Nanobody mutants against a dinitrogenase cofactor biosynthesis protein

The target is the dinitrogenase iron-molybdenum cofactor biosynthesis domain-containing protein of an Oscillospiraceae bacterium.

Target sequence: MIKVLPIQSKLRQEEICIKCGVEYDADLLAYAVSVDDRLSGICQFKLTDKGGVIYDIAATTDHYDADALFVMGRGALNFIDLCGVHYATYVGNSAEDSLLKKIGFKKNNDGVYEIDLNGFFTDHCH

Starting nanobody, numbered sequentially along the chain: QVQLQESGGGLVQAGGSLRLSCAASGSFSSINFMGWYRQAPGKQREFVAISSKNKGSPAGSVKGRFTISRDNAKNTVYLQMNSLEPEDTAVYYCNVEADSRDYWGQGTQVTVSA

In silico complex, binder last:
């Protein structure tokens, strides 16, 4: 079972960042994803006045589960949208292009991954 | 079945050093992570340092004082603890993730006196 949950403490966030091979940043919010109670990935992100910013969508270094990463990425975007922020970018280097596009990001003319969240979750819920 | 043998704990004065070690043995095909956690009286168990096969990282709170290293051939992880402070007093636990399962040591007491 895929579970996406907010990380409860900054010490736990740092621990998970190490297991996922990404840089810990105490100023970021984070979700972790598990599959059958096994840690499978992390997403670090923040909310700004100009949109949500996703820094990481990364698997643990010992195991790659693309479906878990997809659910986690969508979960973080849904949280951003529910907070009233209807635009997000991905600015990291941990996620592959194919995963980002599956999640719903588009690469613009400047090479930036971005997503318009207006209607994204309500229009795709069938 | 995985067995963990911890050693190296004890009593030391502030500013002193200790080296913990933990050797994993038994039946397993792979060890993904080895690390150290600690629990002080009245506190929750907290992360101290974790090593993958290739890289070890201490928690930010002990970076510069504690160093984790790993001997993959011996399935052994070490924690070098320098410049010890009374706040480092805790039971230190070895943790090994082998074949997607967590194994915990019995714990070793580290006491740092003023």
């Amino acid at each position: 079972m895929i579970k996406v949950l907010p990380i409860q403490s900054k010490l736990r966030q740092e621990e998970i960042c190490i297991k996922c091979g990404v840089e810990y940043d105490a100023d970021l919010l984070a979700y972790a994803v598990s599959v059958d109670d096994r840690l499978s990935g992390i997403c670090q992100f923040k909310l700004t006045d100009k949109g949500g910013v996703i820094y990481d969508i990364a698997a643990t270094t010992d195991h790659y589960d693309a479906d878990a990463l997809f659910v986690m990425g969508r979960g973080a975007l849904n949280f951003i949208d529910l907070c009233g922020v209807h635009y997000a970018t991905y600015v990291g280097n941990s996620a592959e292009d194919s995963l980002l596009k599956k999640i719903g990001f588009k690469k613009n003319n400047d090479g930036v991954y971005e997503i318009d969240l207006n209607g994204f979750f309500t229009d795709h819920c069938h | 079945q995985v067995q963990l043998q911890e050693s190296g704990g004890g009593l030391v004065q502030a500013g002193g050093s200790l080296r913990l070690s933990c050797a994993a043995s038994g039946s397993f095909s792979s060890i993904n992570f080895m690390g150290w956690y600690r629990q002080a009286p009245g506190k929750q168990r907290e992360f101290v340092a974790i090593s993958s096969k290739n890289k070890g990282s201490p928690a930010g709170s002990v970076k510069g004082r504690f160093t984790i290293s790993r001997d993959n051939a011996k399935n052994t992880v070490y924690l070098q603890m320098n410049s010890l402070e009374p706040e480092d007093t805790a039971v230190y636990y070895c943790n090994v993730e082998a074949d997607s399962r967590d194994y915990w040591g019995q714990g070793t007491q580290v006491t740092v006196s003023a």

All structures and binding changes are computational predictions rather than measurements.

(1) The first mutant makes two changes to the starting binder, the initial reference: F33Y in CDR1 and S52N in CDR2. F33 rests against target K19 and D62, while S52 has no stable contact. With these changes, the binder is predicted to hold the target far less firmly. No reliable binding geometry emerges, so contacts cannot explain the loss.

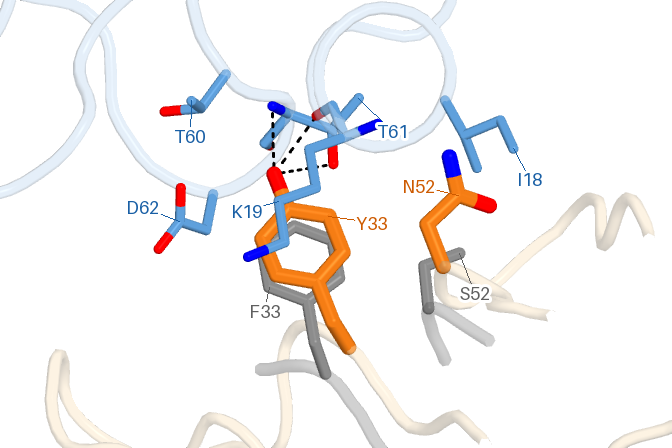
F33Y and S52N near target I18, K19, T61 and D62, with old side chains gray, new ones orange and target residues blue. Here and below, any dashes link polar atoms that lie close in one sampled model; the discussion ignores those that don't recur across predictions.

(2) F33D replaces the ring lying against target K19 and D62. In CDR2, S57Y alters a contact with target I18, and A59N a marginal one with L11 and E14. The resulting mutant is modelled as a much looser binder than the reference. Its placement is uncertain; repulsion between D33 and target D62 may contribute, but no change is isolated.

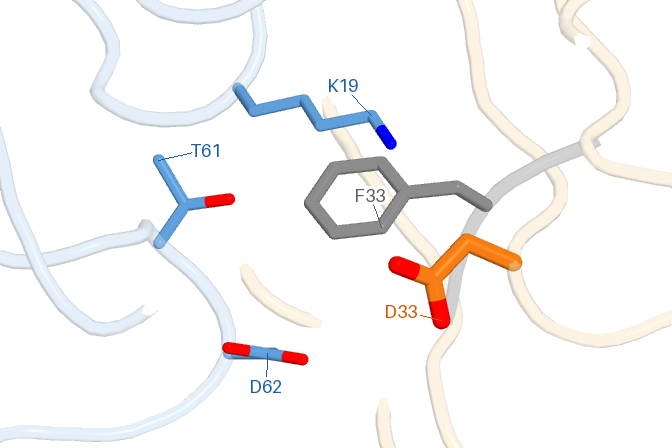
F33D near target K19, T61 and D62.

(3) F33Y alone adds a hydroxyl to the ring that meets target K19 and D62. Carrying it, the binder is expected to attach less firmly. The complex cannot be modelled with confidence, and the hydroxyl may fit poorly in the starting arrangement.

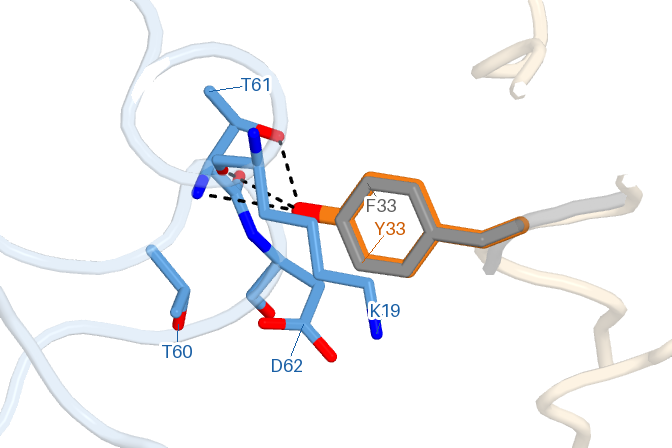
F33Y near target K19, T60, T61 and D62.

(4) S52N, at a site without steady contact, is paired with E97Y, which removes a CDR3 negative charge close to target D62. With this pair, the binder is predicted to hold the target much less firmly. No dependable placement is found, so removing the like charge appears insufficient in this setting.

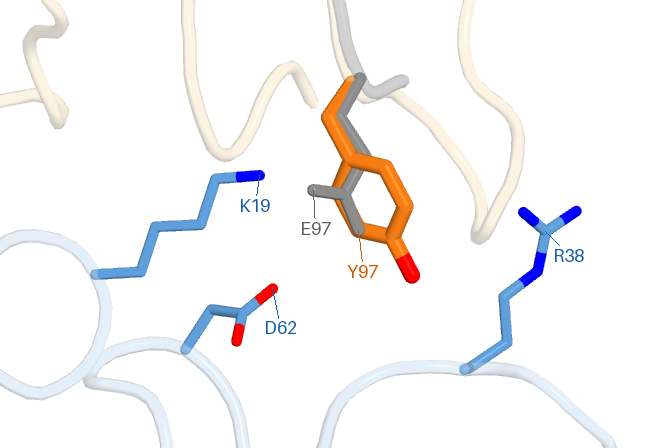
E97Y near target K19, R38 and D62.

(5) F33Y is combined with I50G and S57G in CDR2. In the reference, F33 contacts target K19 and D62, I50 contacts target E15 and I18, and S57 also meets I18. The mutant is computed to be a far tighter binder and becomes the reference. The binder shifts: Y33 lies against target I18 and K19, the glycines only graze I18, and binder S52 and K55 settle onto it, S52 also hydrogen-bonding to its backbone. Binder N32 loses its hydrogen bond to target D62. Since F33Y alone is unfavorable, trimming CDR2 probably permits a better seating.

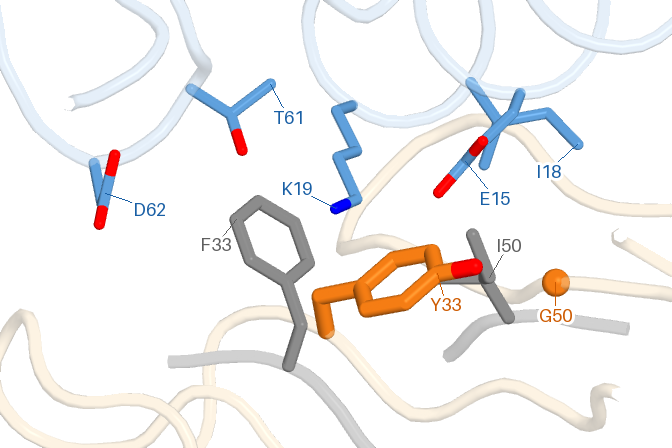
F33Y and I50G near target E15, I18, K19 and D62.

(6) S52N alters the serine bonded to the backbone of target I18, and D99E lengthens a CDR3 residue with no stable partner. Carrying both, the binder is expected to attach with about equal firmness, and the reference stands. N52 hydrogen-bonds to target T61 and the backbone of I18 and K19. Lost packing, of binder N32 on target D62 and binder K55 on target I18 and V22, may offset these bonds.

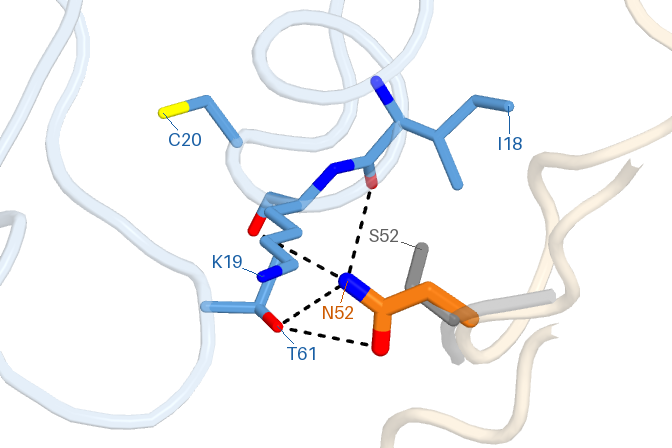
S52N near target I18, K19, C20 and T61.

(7) This mutant combines K55W and A59Y in CDR2 with S100W in CDR3. K55 contacts target I18, G21 and V22 and forms a salt bridge with E23; A59 grazes target L11 and E14; S100 hydrogen-bonds to target R38. With the three aromatics, the binder is predicted to hold the target far less firmly. Its position is unresolved, though added bulk and lost polar partners are plausible causes.

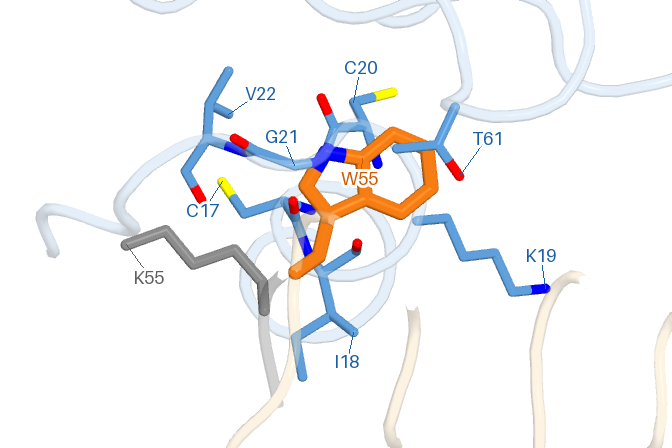
K55W, overlaid on the reference pose, near target I18, K19, G21 and V22.

(8) S52N and E97Y are now made in the reference from mutant 5, where S52 bonds to target I18 and E97 forms a salt bridge with target K19 close to D62. The result is modelled as a tighter binder and becomes the reference. N52 bonds to target I18, K19 and T61. Y97 lies against target K19, L39, T60 and D62 and hydrogen-bonds to the L39 backbone, while binder N32 and D99 gain bonds to target T61 and D62, respectively. The contrast with mutant 4 suggests that the pair depends on the shifted seating.

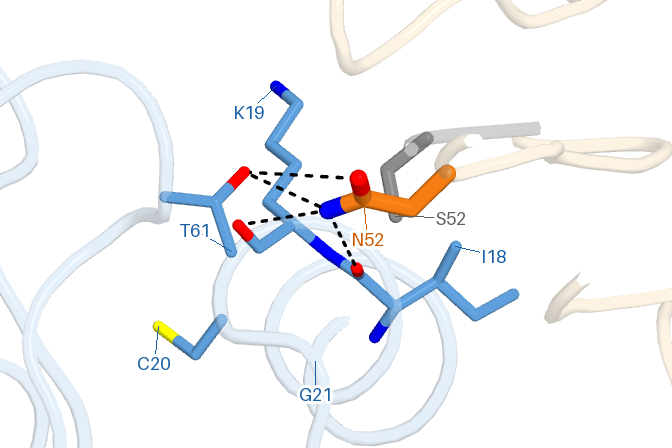
S52N near target I18, K19, G21 and T61.

(9) G57M puts a long side chain on a CDR2 glycine that only brushes target I18. Carrying it, the binder is expected to attach far less firmly. No convincing complex forms in the model, perhaps because this seating leaves little room at position 57.

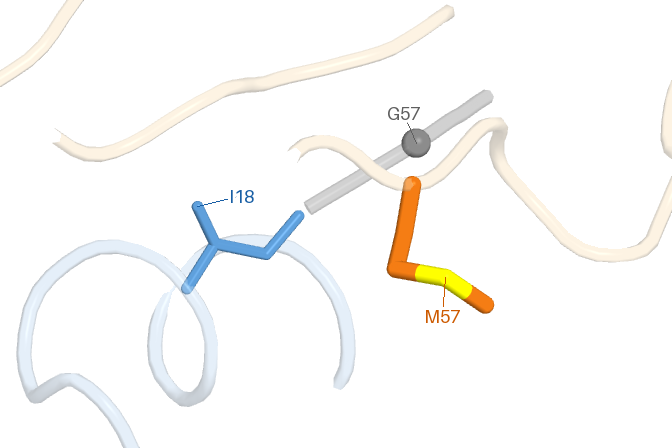
G57M near target I18.

(10) Y97W enlarges the ring that contacts target K19, T60 and D62 and both packs against and bonds to L39. With tryptophan, the binder is predicted to hold the target much less firmly. W97 retains only the packing against K19 and L39. The missing backbone bond and poorer shape fit probably account for the loss.

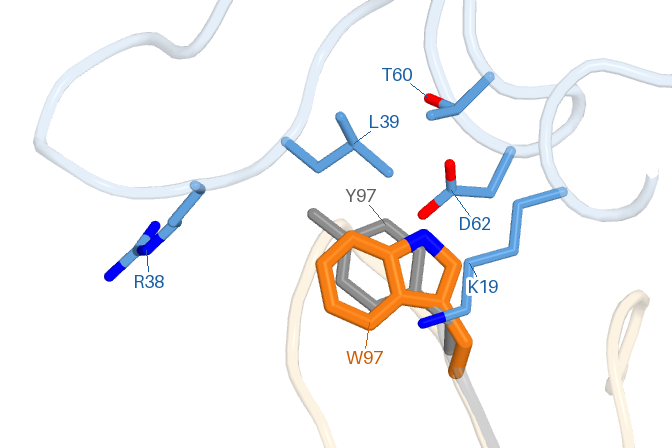
Y97W near target K19, L39, T60 and D62.

(11) Y97H substitutes a smaller ring for the same tyrosine, which spans target K19, L39, T60 and D62. This mutant is computed to be a far looser binder than the reference. H97 contacts and hydrogen-bonds to target D62 but leaves K19 and L39, and binder D99 loses its bond to D62. The new bond apparently cannot replace tyrosine's reach.

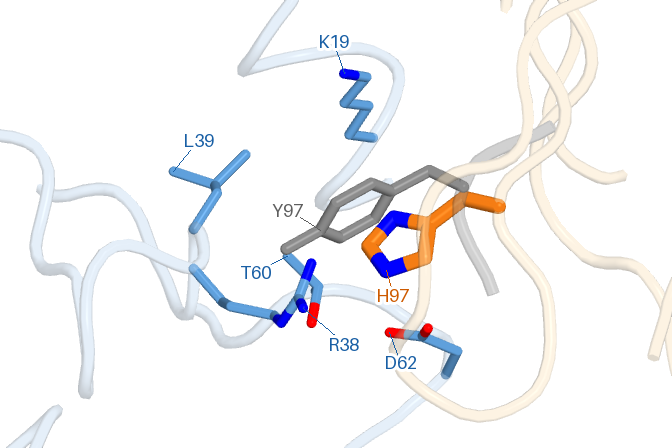
Y97H near target K19, L39, T60 and D62.

(12) A98P changes a CDR3 alanine in marginal contact with target D62. Carrying proline, the binder is expected to attach more firmly, and this mutant becomes the reference. P98 is equally peripheral, while binder G60 loses its bond to target E14 and Y97 its packing on target T60 and D62. The contacts do not explain the gain; proline may stiffen the loop in a favorable shape.

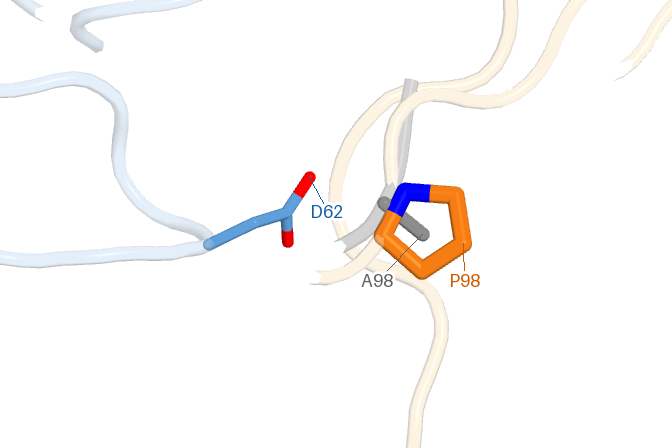
A98P near target D62.

(13) P58Y and A59W in CDR2 accompany D102E in CDR3. P58 grazes target E14, A59 rests against it, and D102 lightly touches target K19. With these changes, the binder is predicted to hold the target far less firmly. Y58 brushes target I18, W59 stays against E14, and E102 gains a salt bridge with target K19. These contacts leave the loss unexplained, although two large rings might distort CDR2.

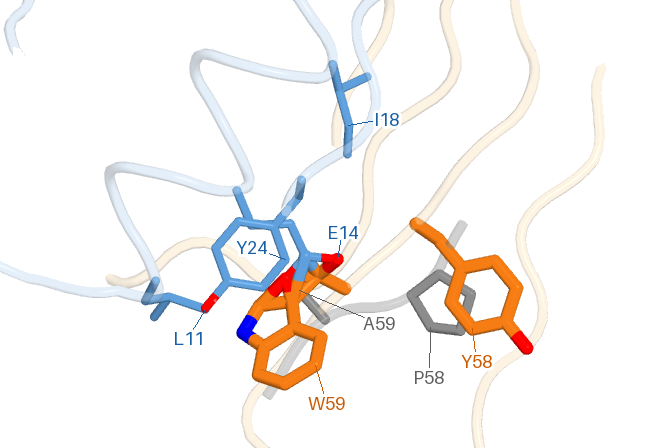
A59W and P58Y near target L11, E14, I18 and Y24.

(14) N52D, P58A and Y97T are made together. N52 bonds to target I18, K19 and T61, P58 skims target E14, and Y97 engages target K19 and L39. The mutant is modelled as a much looser binder than the reference. D52 keeps the T61 bond but loses those to the I18 and K19 backbone, plausibly because aspartate lacks asparagine's donor group. A58 remains peripheral, T97 only grazes target D62, and CDR3 loses its packing against target R38.

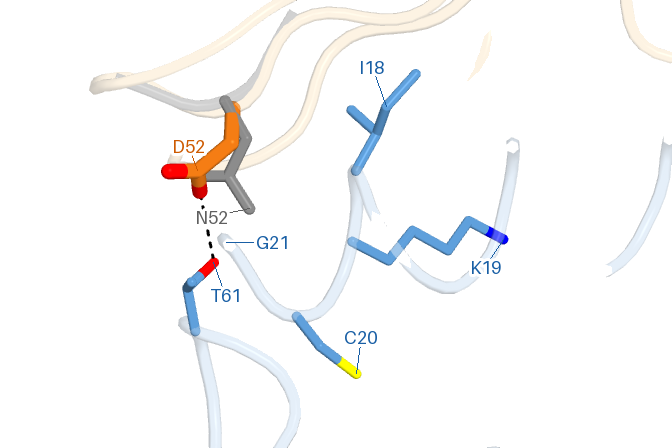
N52D near target I18, K19, G21 and T61.

(15) Y97R replaces the ring on target K19 and L39 with a flexible, positive side chain. Carrying arginine, the binder is expected to attach far less firmly. The binder shifts, R97 makes only glancing contact with target residues A59 to D62, and binder S100 and R101 no longer rest on target R38. Loss of the L39 bond and repulsion from target K19 and R38 may both contribute.

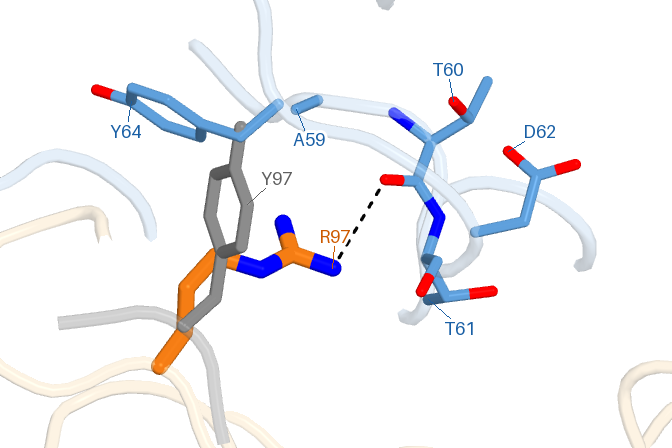
Y97R, with the reference overlaid on the new pose, near target A59, T60, T61 and D62.

(16) Y97T alone shortens the residue that lies against target K19 and L39 and bonds to the L39 backbone. With threonine, the binder is predicted to hold the target less firmly. New hydrogen bonds, from T97 to target D62 and from binder S100 to target T60, seem to compensate only partly for the ring. The larger loss in mutant 14 suggests an additional cost from N52D, P58A or both.

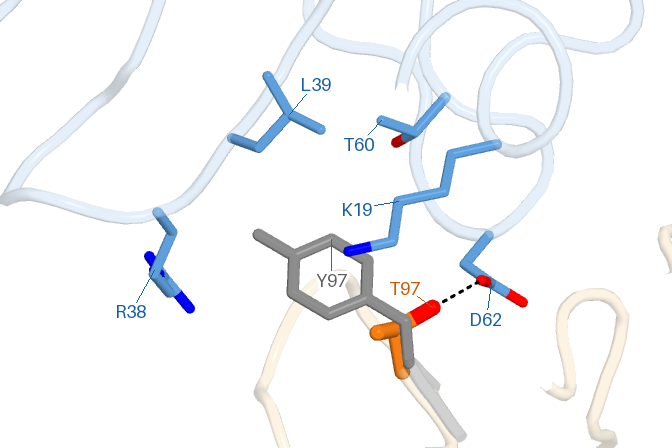
Y97T near target K19, L39, T60 and D62.

The best design is mutant 12, which carries F33Y, I50G, S52N, S57G, E97Y and A98P. Its interface is modelled with confidence, and it is predicted to bind far more tightly than the starting nanobody.

Final sequence: QVQLQESGGGLVQAGGSLRLSCAASGSFSSINYMGWYRQAPGKQREFVAGSNKNKGGPAGSVKGRFTISRDNAKNTVYLQMNSLEPEDTAVYYCNVYPDSRDYWGQGTQVTVSA

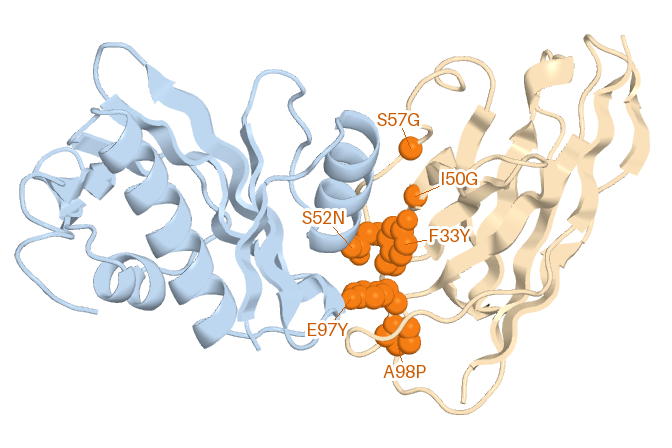
The final complex, with the target pale blue, the binder pale orange and side chains that differ from the start as orange spheres.

The predictions favor a binder gathered around target I18 and K19. Binder Y33 lies against both, an asparagine at 52 bonds to their backbone and to target T61, and a tyrosine at 97 covers K19 while reaching the backbone of target L39. Glycines at binder 50 and 57, introduced together with Y33, appear to allow this seating, and proline is favored at 98. The unchanged binder residues Y37, F47 and K63 engage the target helix from L11 to I18, while binder N32 meets target T61 and D62 and binder S100 and R101 meet target R38.

The predictions disfavor bulk at binder position 57 and tryptophan, histidine, arginine or threonine in place of Y97. Combinations that put large aromatics at 55, 58, 59 or 100, or aspartate at 52, also fare poorly. These preferences depend on context, since F33Y and the pair S52N and E97Y weaken predicted binding in the starting nanobody and appear in improved designs only alongside the trimmed CDR2.